# Nanobody design against the Synechococcus molybdopterin synthase sulfur carrier subunit

Target, the molybdopterin synthase sulfur carrier subunit from Synechococcus: MTTATVRVLLFGRLREEHGWRERRVELPRPATTAAQLQEALGIHCPGLRWAVNQDFAPPDHLLQPDDELAFLPPITGG

Starting nanobody (VHH), numbered sequentially rather than by an antibody scheme: QVQLVESGGGLVQAGGSLKVSCAASGRDFVFLAMAWFRQAPGKEREFVSGIRVSGDTNYADSVKGRFTISRDNTKNTVSLQMDSLKPEDTAVYYCAATLEVSDDRSSEKKYDYWGQGTQVTVSS

Predicted complex (target, then binder):
Amino acid sequence: MTTATVRVLLFGRLREEHGWRERRVELPRPATTAAQLQEALGIHCPGLRWAVNQDFAPPDHLLQPDDELAFLPPITGG
Amino acid sequence: QVQLVESGGGLVQAGGSLKVSCAASGRDFVFLAMAWFRQAPGKEREFVSGIRVSGDTNYADSVKGRFTISRDNTKNTVSLQMDSLKPEDTAVYYCAATLEVSDDRSSEKKYDYWGQGTQVTVSS
Repeated sequence: MTTATVRVLLFGRLREEHGWRERRVELPRPATTAAQLQEALGIHCPGLRWAVNQDFAPPDHLLQPDDELAFLPPITGG
Repeated sequence: QVQLVESGGGLVQAGGSLKVSCAASGRDFVFLAMAWFRQAPGKEREFVSGIRVSGDTNYADSVKGRFTISRDNTKNTVSLQMDSLKPEDTAVYYCAATLEVSDDRSSEKKYDYWGQGTQVTVSS
């Protein structure tokens, strides 16, 4: 079973809440979705959006080796 | 959050064997890189062994050939089989985990989650 890594980026308040802005994470299986990785990282944010390689993506998007997955909190008047 | 609980520590005679285990809960275990560290009285905590998500293992020189790390993704556990035990292996053994890939797997500051430790005592 070939294992791949992805680069995870946090934006906005997620950086402060988690204490990092970028991490490389090893995928346990080929059919790992953005939502599965989000849950494993413990990221919980109402209105969260995902971007894969700088394009918005649904939570069921299948991650590929070397993908860049960004977690984008909603932009609201604060 | 990830919770790590070690078990299996105890008293064993030099030359004997012991297996310590670490149960993980709270997150999808298959994403975690796992490691064992140990701390003897009056010494700094030191790396013992690690196992990546891929199954790749590494060992401190002092334990190579005597210790074997393994993981069981169906039981959410990581284990350390310790053979040919010596009195200098006496320590509290800690389980540690991270979601991050790192080139420096022996640094304790690369690990986000830690157990409370289990005592291993090797008598001469």

All structures and binding outcomes here are model predictions, not measurements.

Design 1. Per the model, binding after T to R at position 98 moves downward relative to the starting design. The binder's T98, in CDR3, has no lasting contact with the target, and with arginine there the complex cannot be placed reliably, so contacts do not explain the loss. A long, charged side chain may disturb the base of the loop. T98 stays.

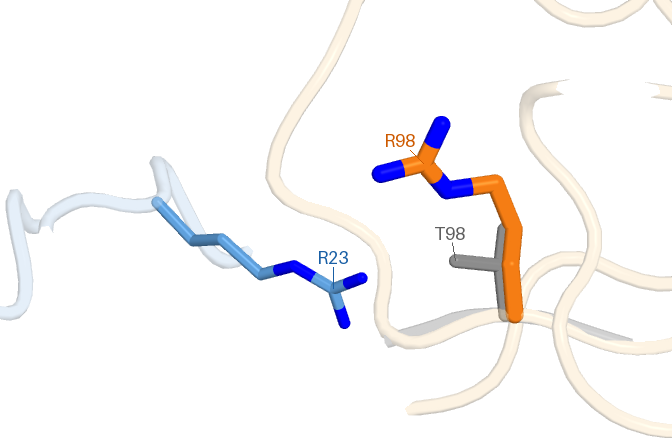
T to R at position 98 laid onto the earlier pose near target R23, with the old side chain in gray, the new one in orange and the target in blue. In every panel, a dashed line is a polar contact in that particular model; a bond that most other predictions lack is treated as absent in the text.

Design 2. With V to L at position 53 and L to I at position 99, predicted binding comes out far weaker than for the starting design. The binder's V53, in CDR2, rests against target E26 and P28, while its L99, in CDR3, meets A40 and L41 on a target helix. The variant has no dependable pose. Both mutations keep the side chains hydrophobic, which suggests a problem of shape, but neither can be blamed alone. Both are dropped.

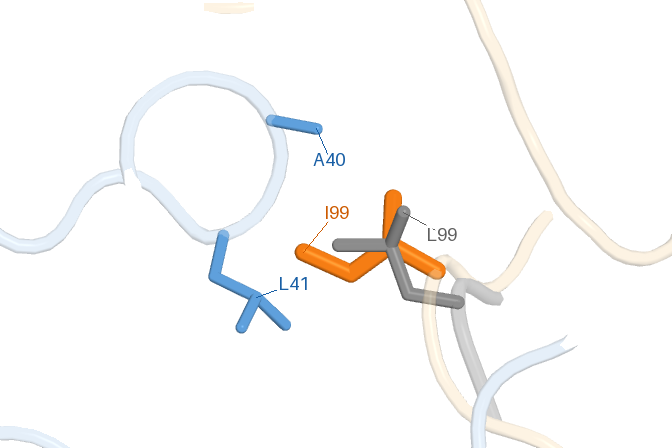
L to I at position 99 laid onto the earlier pose, with target A40 and L41.

Design 3. For F to L at position 31 together with L to Y at position 99, the predicted outcome is a large loss of binding against the starting design. The binder's F31, in CDR1, lies across target P28, T32, Q36, L37 and A40, and its L99 covers the adjoining surface at A40 and L41. The model cannot settle on a placement for the variant. Shrinking one side chain while enlarging the other may spoil their fit along the helix, although the effects cannot be separated. The starting design remains the best so far.

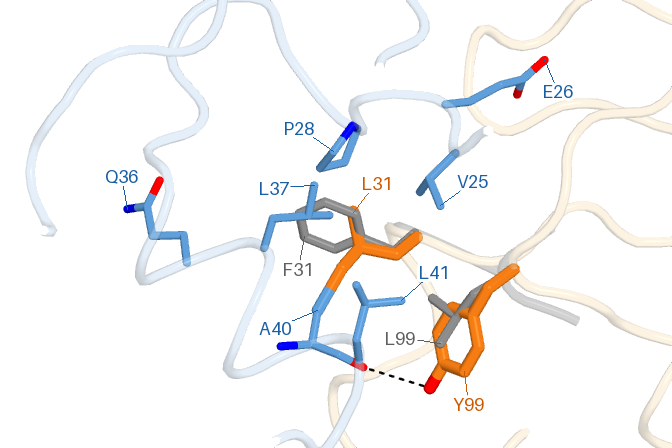
F to L at position 31 and L to Y at position 99, with target residues including P28, Q36, L37, A40 and L41.

Design 4. If V to T at position 30 is applied to the starting design, binding is predicted to go up sharply. The binder's V30, in CDR1, sits against target P28. Threonine keeps that contact and adds a hydrogen bond to target R29, while the binder's S54 gains a contact with target T3. Threonine is close to valine in shape but has a hydroxyl in place of a methyl group, so a polar side chain probably suits this spot beside a charged target residue. T30 is carried forward in the new best design so far.

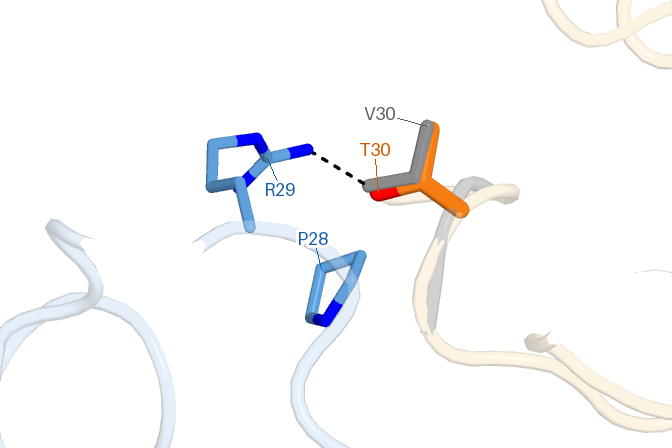
V to T at position 30, with target P28 and R29.

Design 5. T to W at position 30, computed against the best design so far, is strongly negative for binding. The binder's T30 touches target P28 and hydrogen-bonds to target R29, whereas the tryptophan variant yields no trustworthy complex. A bulky, mostly hydrophobic ring system may be hard to accommodate against this target loop. T30 stays.

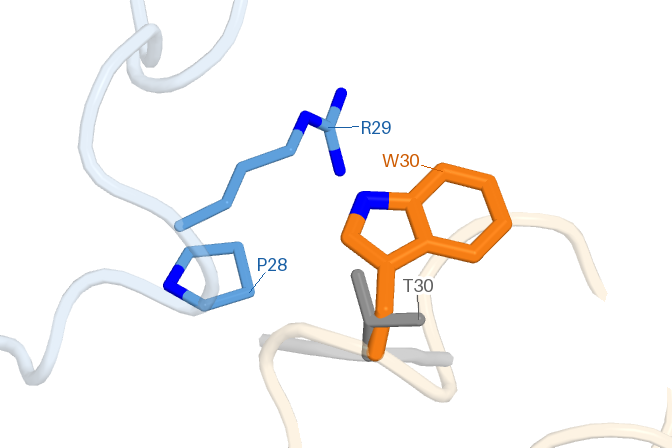
T to W at position 30, with target P28 and R29.

Design 6. D to Y at position 28 gives a far worse predicted binder than the best design so far. In that design the binder's D28, in CDR1, forms a salt bridge with target R29. Tyrosine has no negative charge to offer the arginine, and the variant's position on the target is uncertain. The lost charge, the added bulk or a change in the loop's shape could each contribute. D28 is kept.

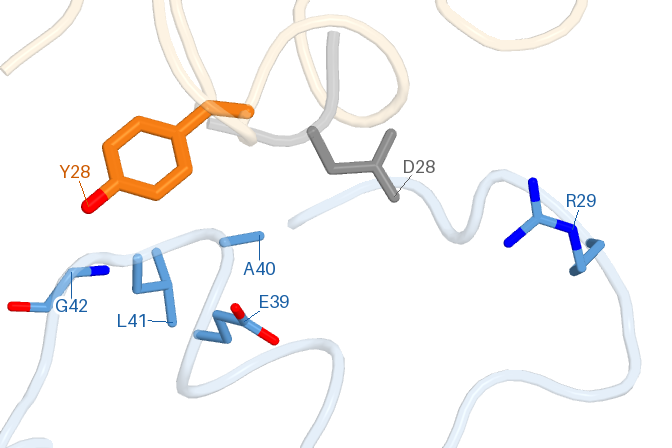
D to Y at position 28, with target R29, E39, A40, L41 and G42.

Design 7. Per the model, binding after S to E at position 54 moves downward relative to the best design so far. The binder's S54, in CDR2, lies against target T3 and makes a backbone hydrogen bond to target E26. Glutamate only grazes T3, and the hydrogen bond is gone. A likely reason is repulsion between the new carboxylate and that of target E26. S54 stays.

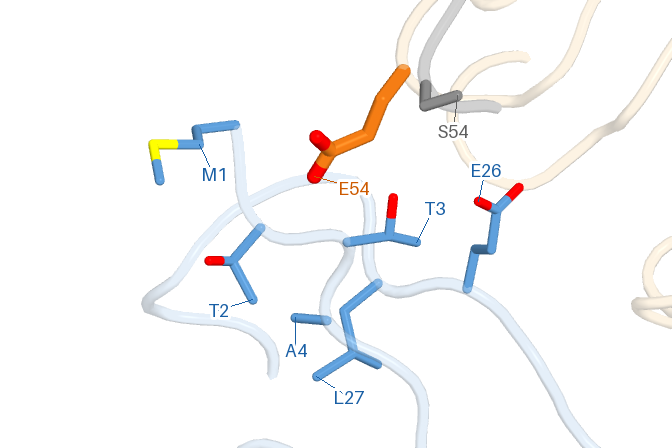
S to E at position 54, with target residues including T3, E26 and L27.

Design 8. With V to I at position 101 and D to Y at position 112, modelled binding comes out far weaker than for the best design so far. Both positions are in CDR3. The binder's V101 forms a backbone-to-backbone hydrogen bond with target R24 and lies along the strand at R24, V25 and E26, while its D112 makes a salt bridge with target R23. No reliable pose emerges for the variant. Removing that charge pair is a plausible cause, but the isoleucine may also matter. Neither mutation is kept.

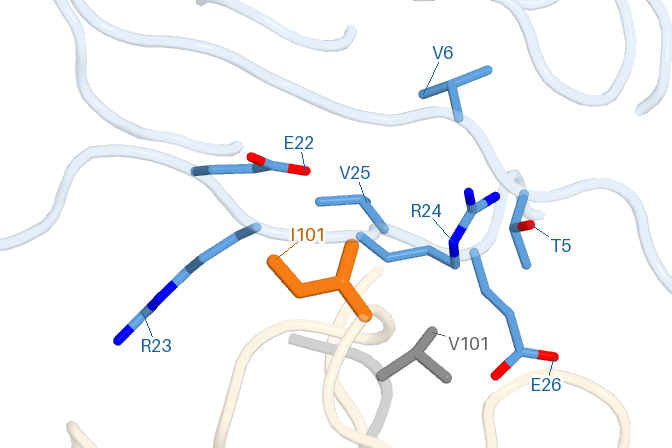
V to I at position 101 laid onto the earlier pose, with target residues including R23, R24, V25 and E26.

Design 9. For T to R at position 30, the predicted outcome is essentially no change from the best design so far. Arginine still rests on target P28 but makes no hydrogen bond to target R29. The binder also loses the salt bridge from D28 to target R29 and the contact from S54 to target T3. The contacts do not explain why these losses cost so little, though the result suggests that polarity at position 30 matters more than a particular bond. T30 stays.

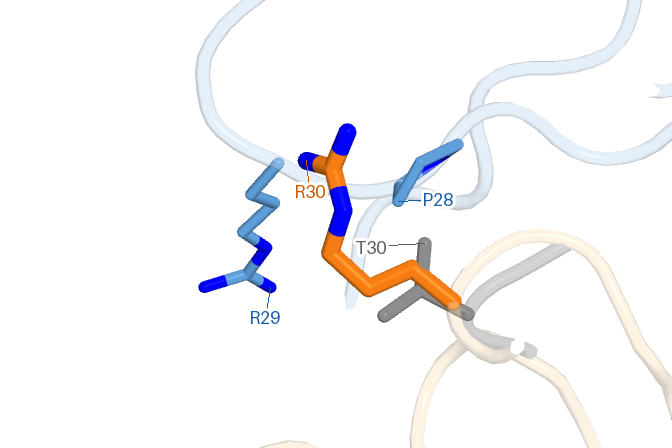
T to R at position 30, with target P28 and R29.

Design 10. If T to M at position 30 is applied to the best design so far, binding is expected to go down steeply. Methionine keeps the contact with target P28 but lacks the hydrogen bond to target R29. The binder's D28 loses its salt bridge to R29, and its R27 comes away from target A40 and G42. Arginine at position 30 gives up the same bonds to R29 without a penalty, so the likelier causes are methionine's hydrophobic character or the wider shift in CDR1. The mutation is dropped.

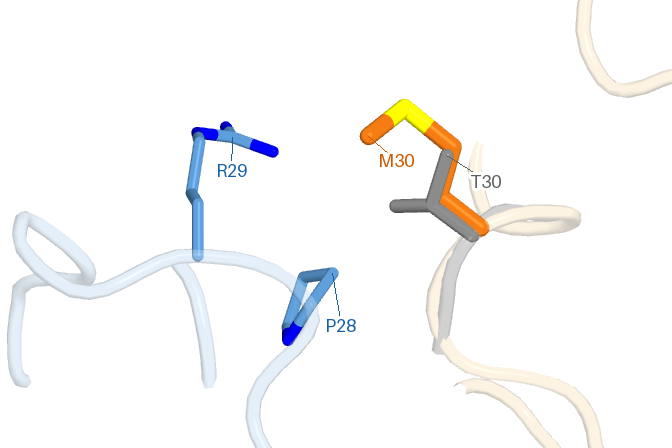
T to M at position 30, with target P28 and R29.

Design 11. V to Y at position 101, computed against the best design so far, is positive for binding. Tyrosine preserves valine's backbone hydrogen bond with target R24 and its contacts with R24 and E26. It leaves target V25 and reaches target T3 and T5. Elsewhere, the binder's R27 parts from target G42 and its S54 from target T3. A longer side chain with a polar tip may suit this surface of threonines and charged residues better than valine does. Y101 joins T30 in the new best design so far.

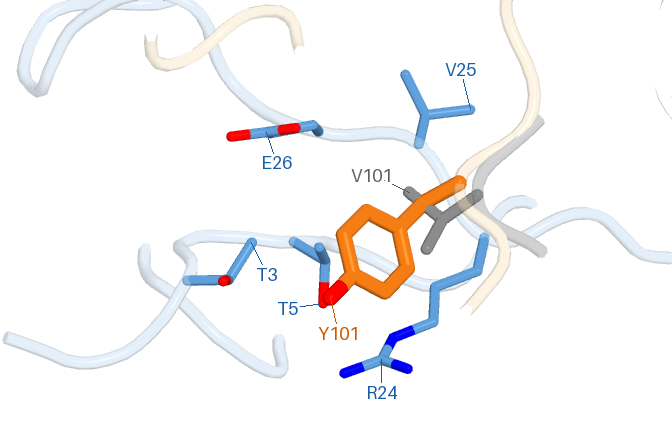
V to Y at position 101, with target T3, T5, R24, V25 and E26.

Design 12. S to G at position 54 with Y to E at position 101 gives a far worse predicted binder than the best design so far. Before the mutations, the binder's S54 hydrogen-bonds to target E26 through both backbone and side chain, and its Y101 spans target T3, T5, R24 and E26. Afterwards the model has no firm placement for the binder. Glycine may loosen CDR2, and glutamate removes an aromatic ring from CDR3, but this design alone cannot apportion the loss. Both are dropped.

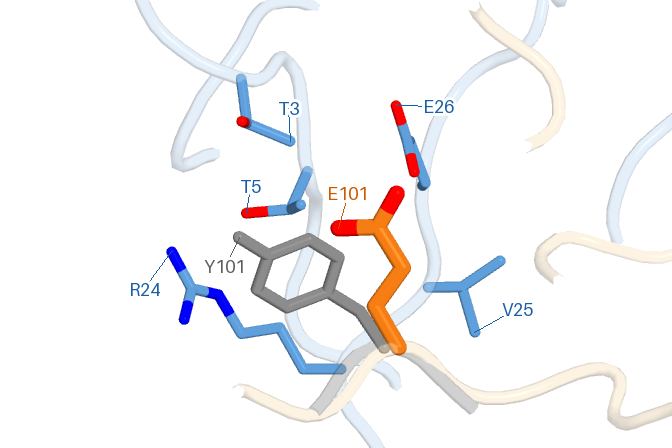
Y to E at position 101 laid onto the earlier pose, with target T3, T5, R24, V25 and E26.

Design 13. Per the model, binding after L to Y at position 32 and L to T at position 99 moves upward relative to the best design so far. The binder's L32, in CDR1, has no consistent target contact, whereas tyrosine hydrogen-bonds to the backbone of target A40. At position 99, threonine gives up leucine's contact with target A40, stays against L41 and adds a hydrogen bond to target R23. The binder's R27 trades a hydrogen bond to the backbone of target L41 for contact with target G42, and its E100 loses a salt bridge to target R23. The new polar contacts appear to outweigh the losses, though neither mutation can be credited alone. Both are carried forward with T30 and Y101.

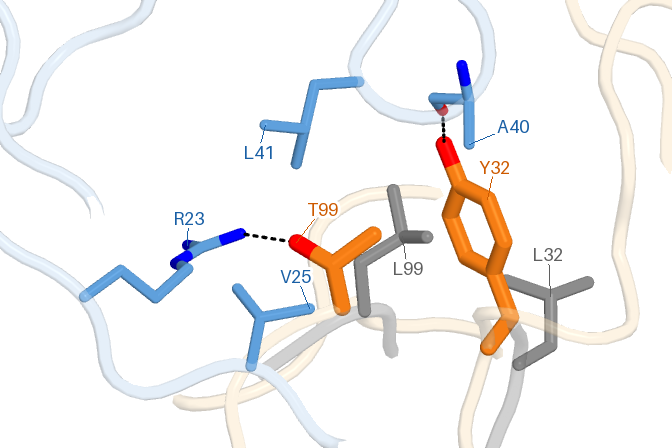
L to Y at position 32 and L to T at position 99, with target R23, V25, A40 and L41.

Design 14. With Y to E at position 101 alone, predicted binding comes out about equal to that of the best design so far. Glutamate retains the backbone hydrogen bond with target R24 and the contacts with R24 and E26, but no longer reaches target T3 or T5. The binder's S54 also loses its backbone hydrogen bond to target E26. The ring therefore seems dispensable here, while backbone pairing is common to valine, tyrosine and glutamate. This casts suspicion on the glycine in design 12, although positions 32 and 99 have changed since then. Y101 stays.

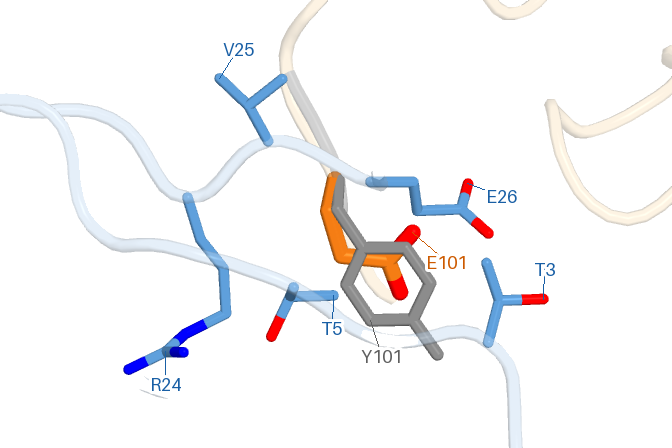
Y to E at position 101, with target T3, T5, R24, V25 and E26.

Design 15. For F to S at position 31, the predicted outcome is a large loss of binding against the best design so far. The binder's F31 bridges target loop residues P28 and T32 and helix residues Q36, L37 and A40. With serine, the model finds no convincing bound arrangement. A small polar side chain probably leaves this largely hydrophobic patch uncovered. F31 is kept.

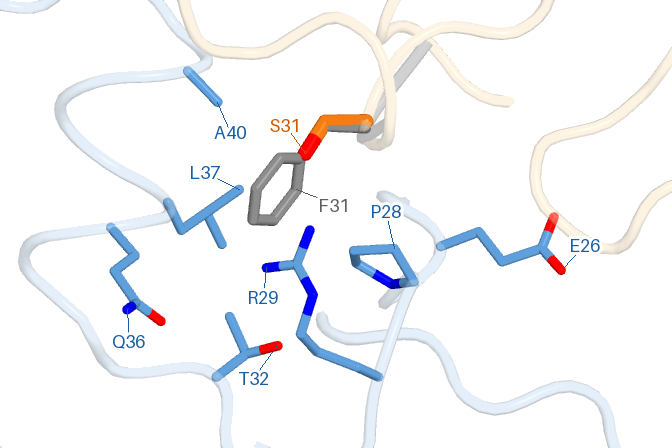
F to S at position 31 laid onto the earlier pose, with target residues including P28, T32, Q36, L37 and A40.

Design 16. If T to S at position 30 is applied to the best design so far, binding is predicted to stay roughly flat. Serine only brushes target P28 and lacks threonine's hydrogen bond to target R29. Threonine, serine and arginine thus fare similarly at this position, while valine, methionine and tryptophan fare much worse. That pattern suggests a preference for polar side chains, with no strict need for the hydrogen bond. T30 stays.

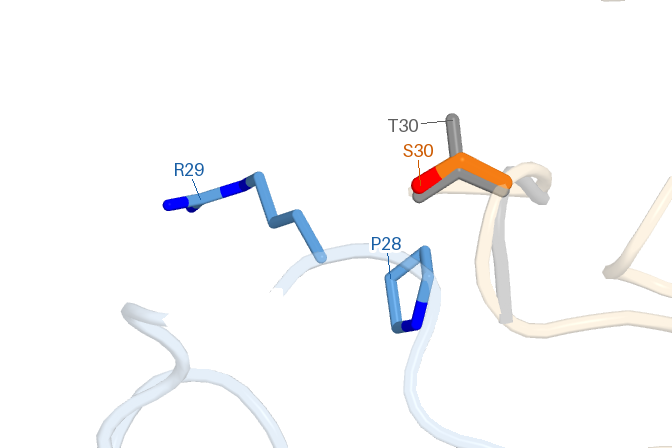
T to S at position 30, with target P28 and R29.

Design 17. F to L at position 31, computed on its own against the best design so far, is strongly negative for binding. Leucine still meets target L37 and A40 but misses P28, T32 and Q36, which phenylalanine also covers. The binder's D28 loses its salt bridge with target R29, and its T30 lifts off target P28. Hydrophobicity alone seems insufficient: the broad ring probably both fills the patch and holds the neighboring CDR1 residues in place. F31 stays.

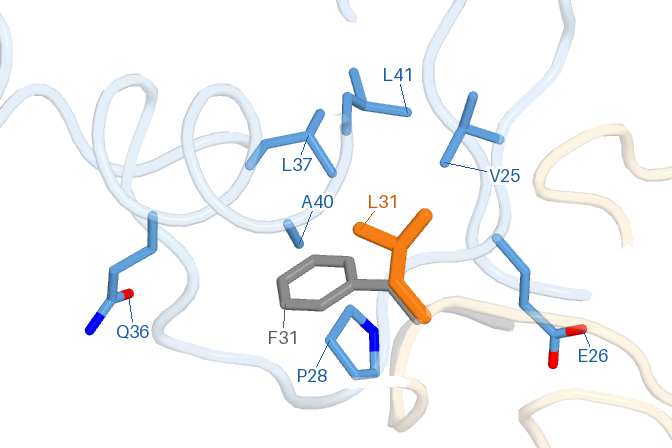
F to L at position 31, with target residues including P28, Q36, L37 and A40.

Design 18. S to R at position 54 gives no clear change in predicted binding from the best design so far. Serine's backbone hydrogen bond to target E26 is lost, but arginine lies against E26 and hydrogen-bonds to the backbone of target L27, apparently an even trade. Since a long, positive side chain is tolerated, the setback with glutamate in design 7 more likely reflects charge than size. S54 is kept.

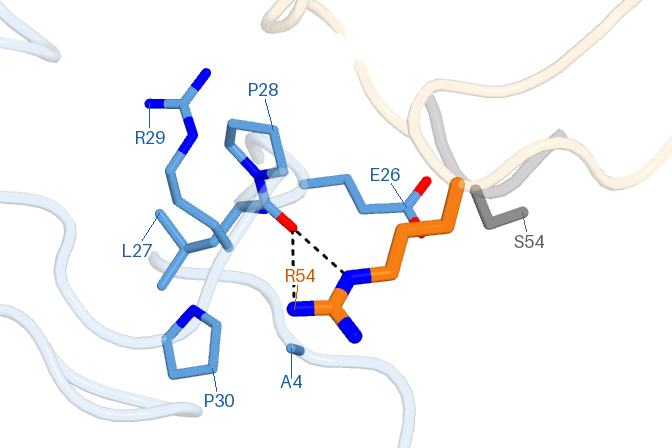
S to R at position 54, with target residues including E26, L27 and P28.

The best design overall is design 13, which is predicted to bind far better than the starting nanobody and has a confidently modelled interface. It carries V to T at position 30, L to Y at position 32, L to T at position 99 and V to Y at position 101.

Final sequence: QVQLVESGGGLVQAGGSLKVSCAASGRDFTFYAMAWFRQAPGKEREFVSGIRVSGDTNYADSVKGRFTISRDNTKNTVSLQMDSLKPEDTAVYYCAATTEYSDDRSSEKKYDYWGQGTQVTVSS

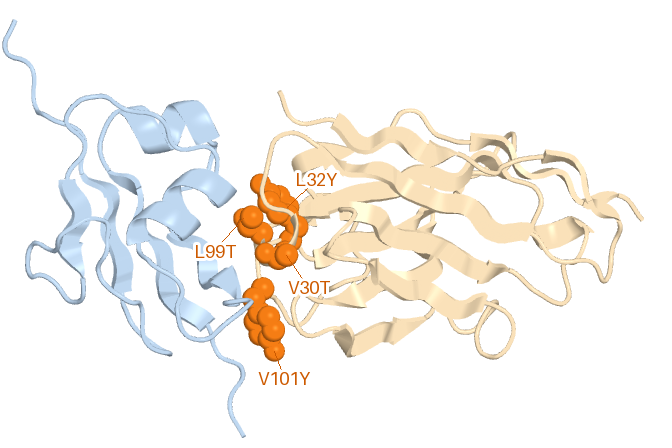
The whole final complex, with the target in pale blue, the binder in pale orange and the side chains that differ from the start as orange spheres.

Against this target, the predictions favor a CDR1 anchored by phenylalanine at position 31, which spans the patch between target P28 and the helix at Q36, L37 and A40. Beside it they favor aspartate at position 28, facing target R29, and a polar residue at position 30, where serine or arginine does about as well as threonine. Tyrosine at position 32 and threonine at CDR3 position 99 are favored as a pair, offering hydrogen bonds to the backbone of target A40 and to target R23, respectively.

Along the target strand from R23 to E26, the predictions favor backbone pairing between binder position 101 and target R24, with a longer, polar-tipped side chain such as tyrosine or glutamate. Binder position 54, next to target E26, accepts serine or arginine. The binder's V53, against target E26 and P28, and its D112, paired with target R23, are sensible to retain, though each is tested only alongside another mutation.

The predictions argue against smaller side chains at binder position 31, hydrophobic ones at position 30, tyrosine in place of D28 and a negative charge at position 54. With less certainty, they also disfavor glycine at position 54.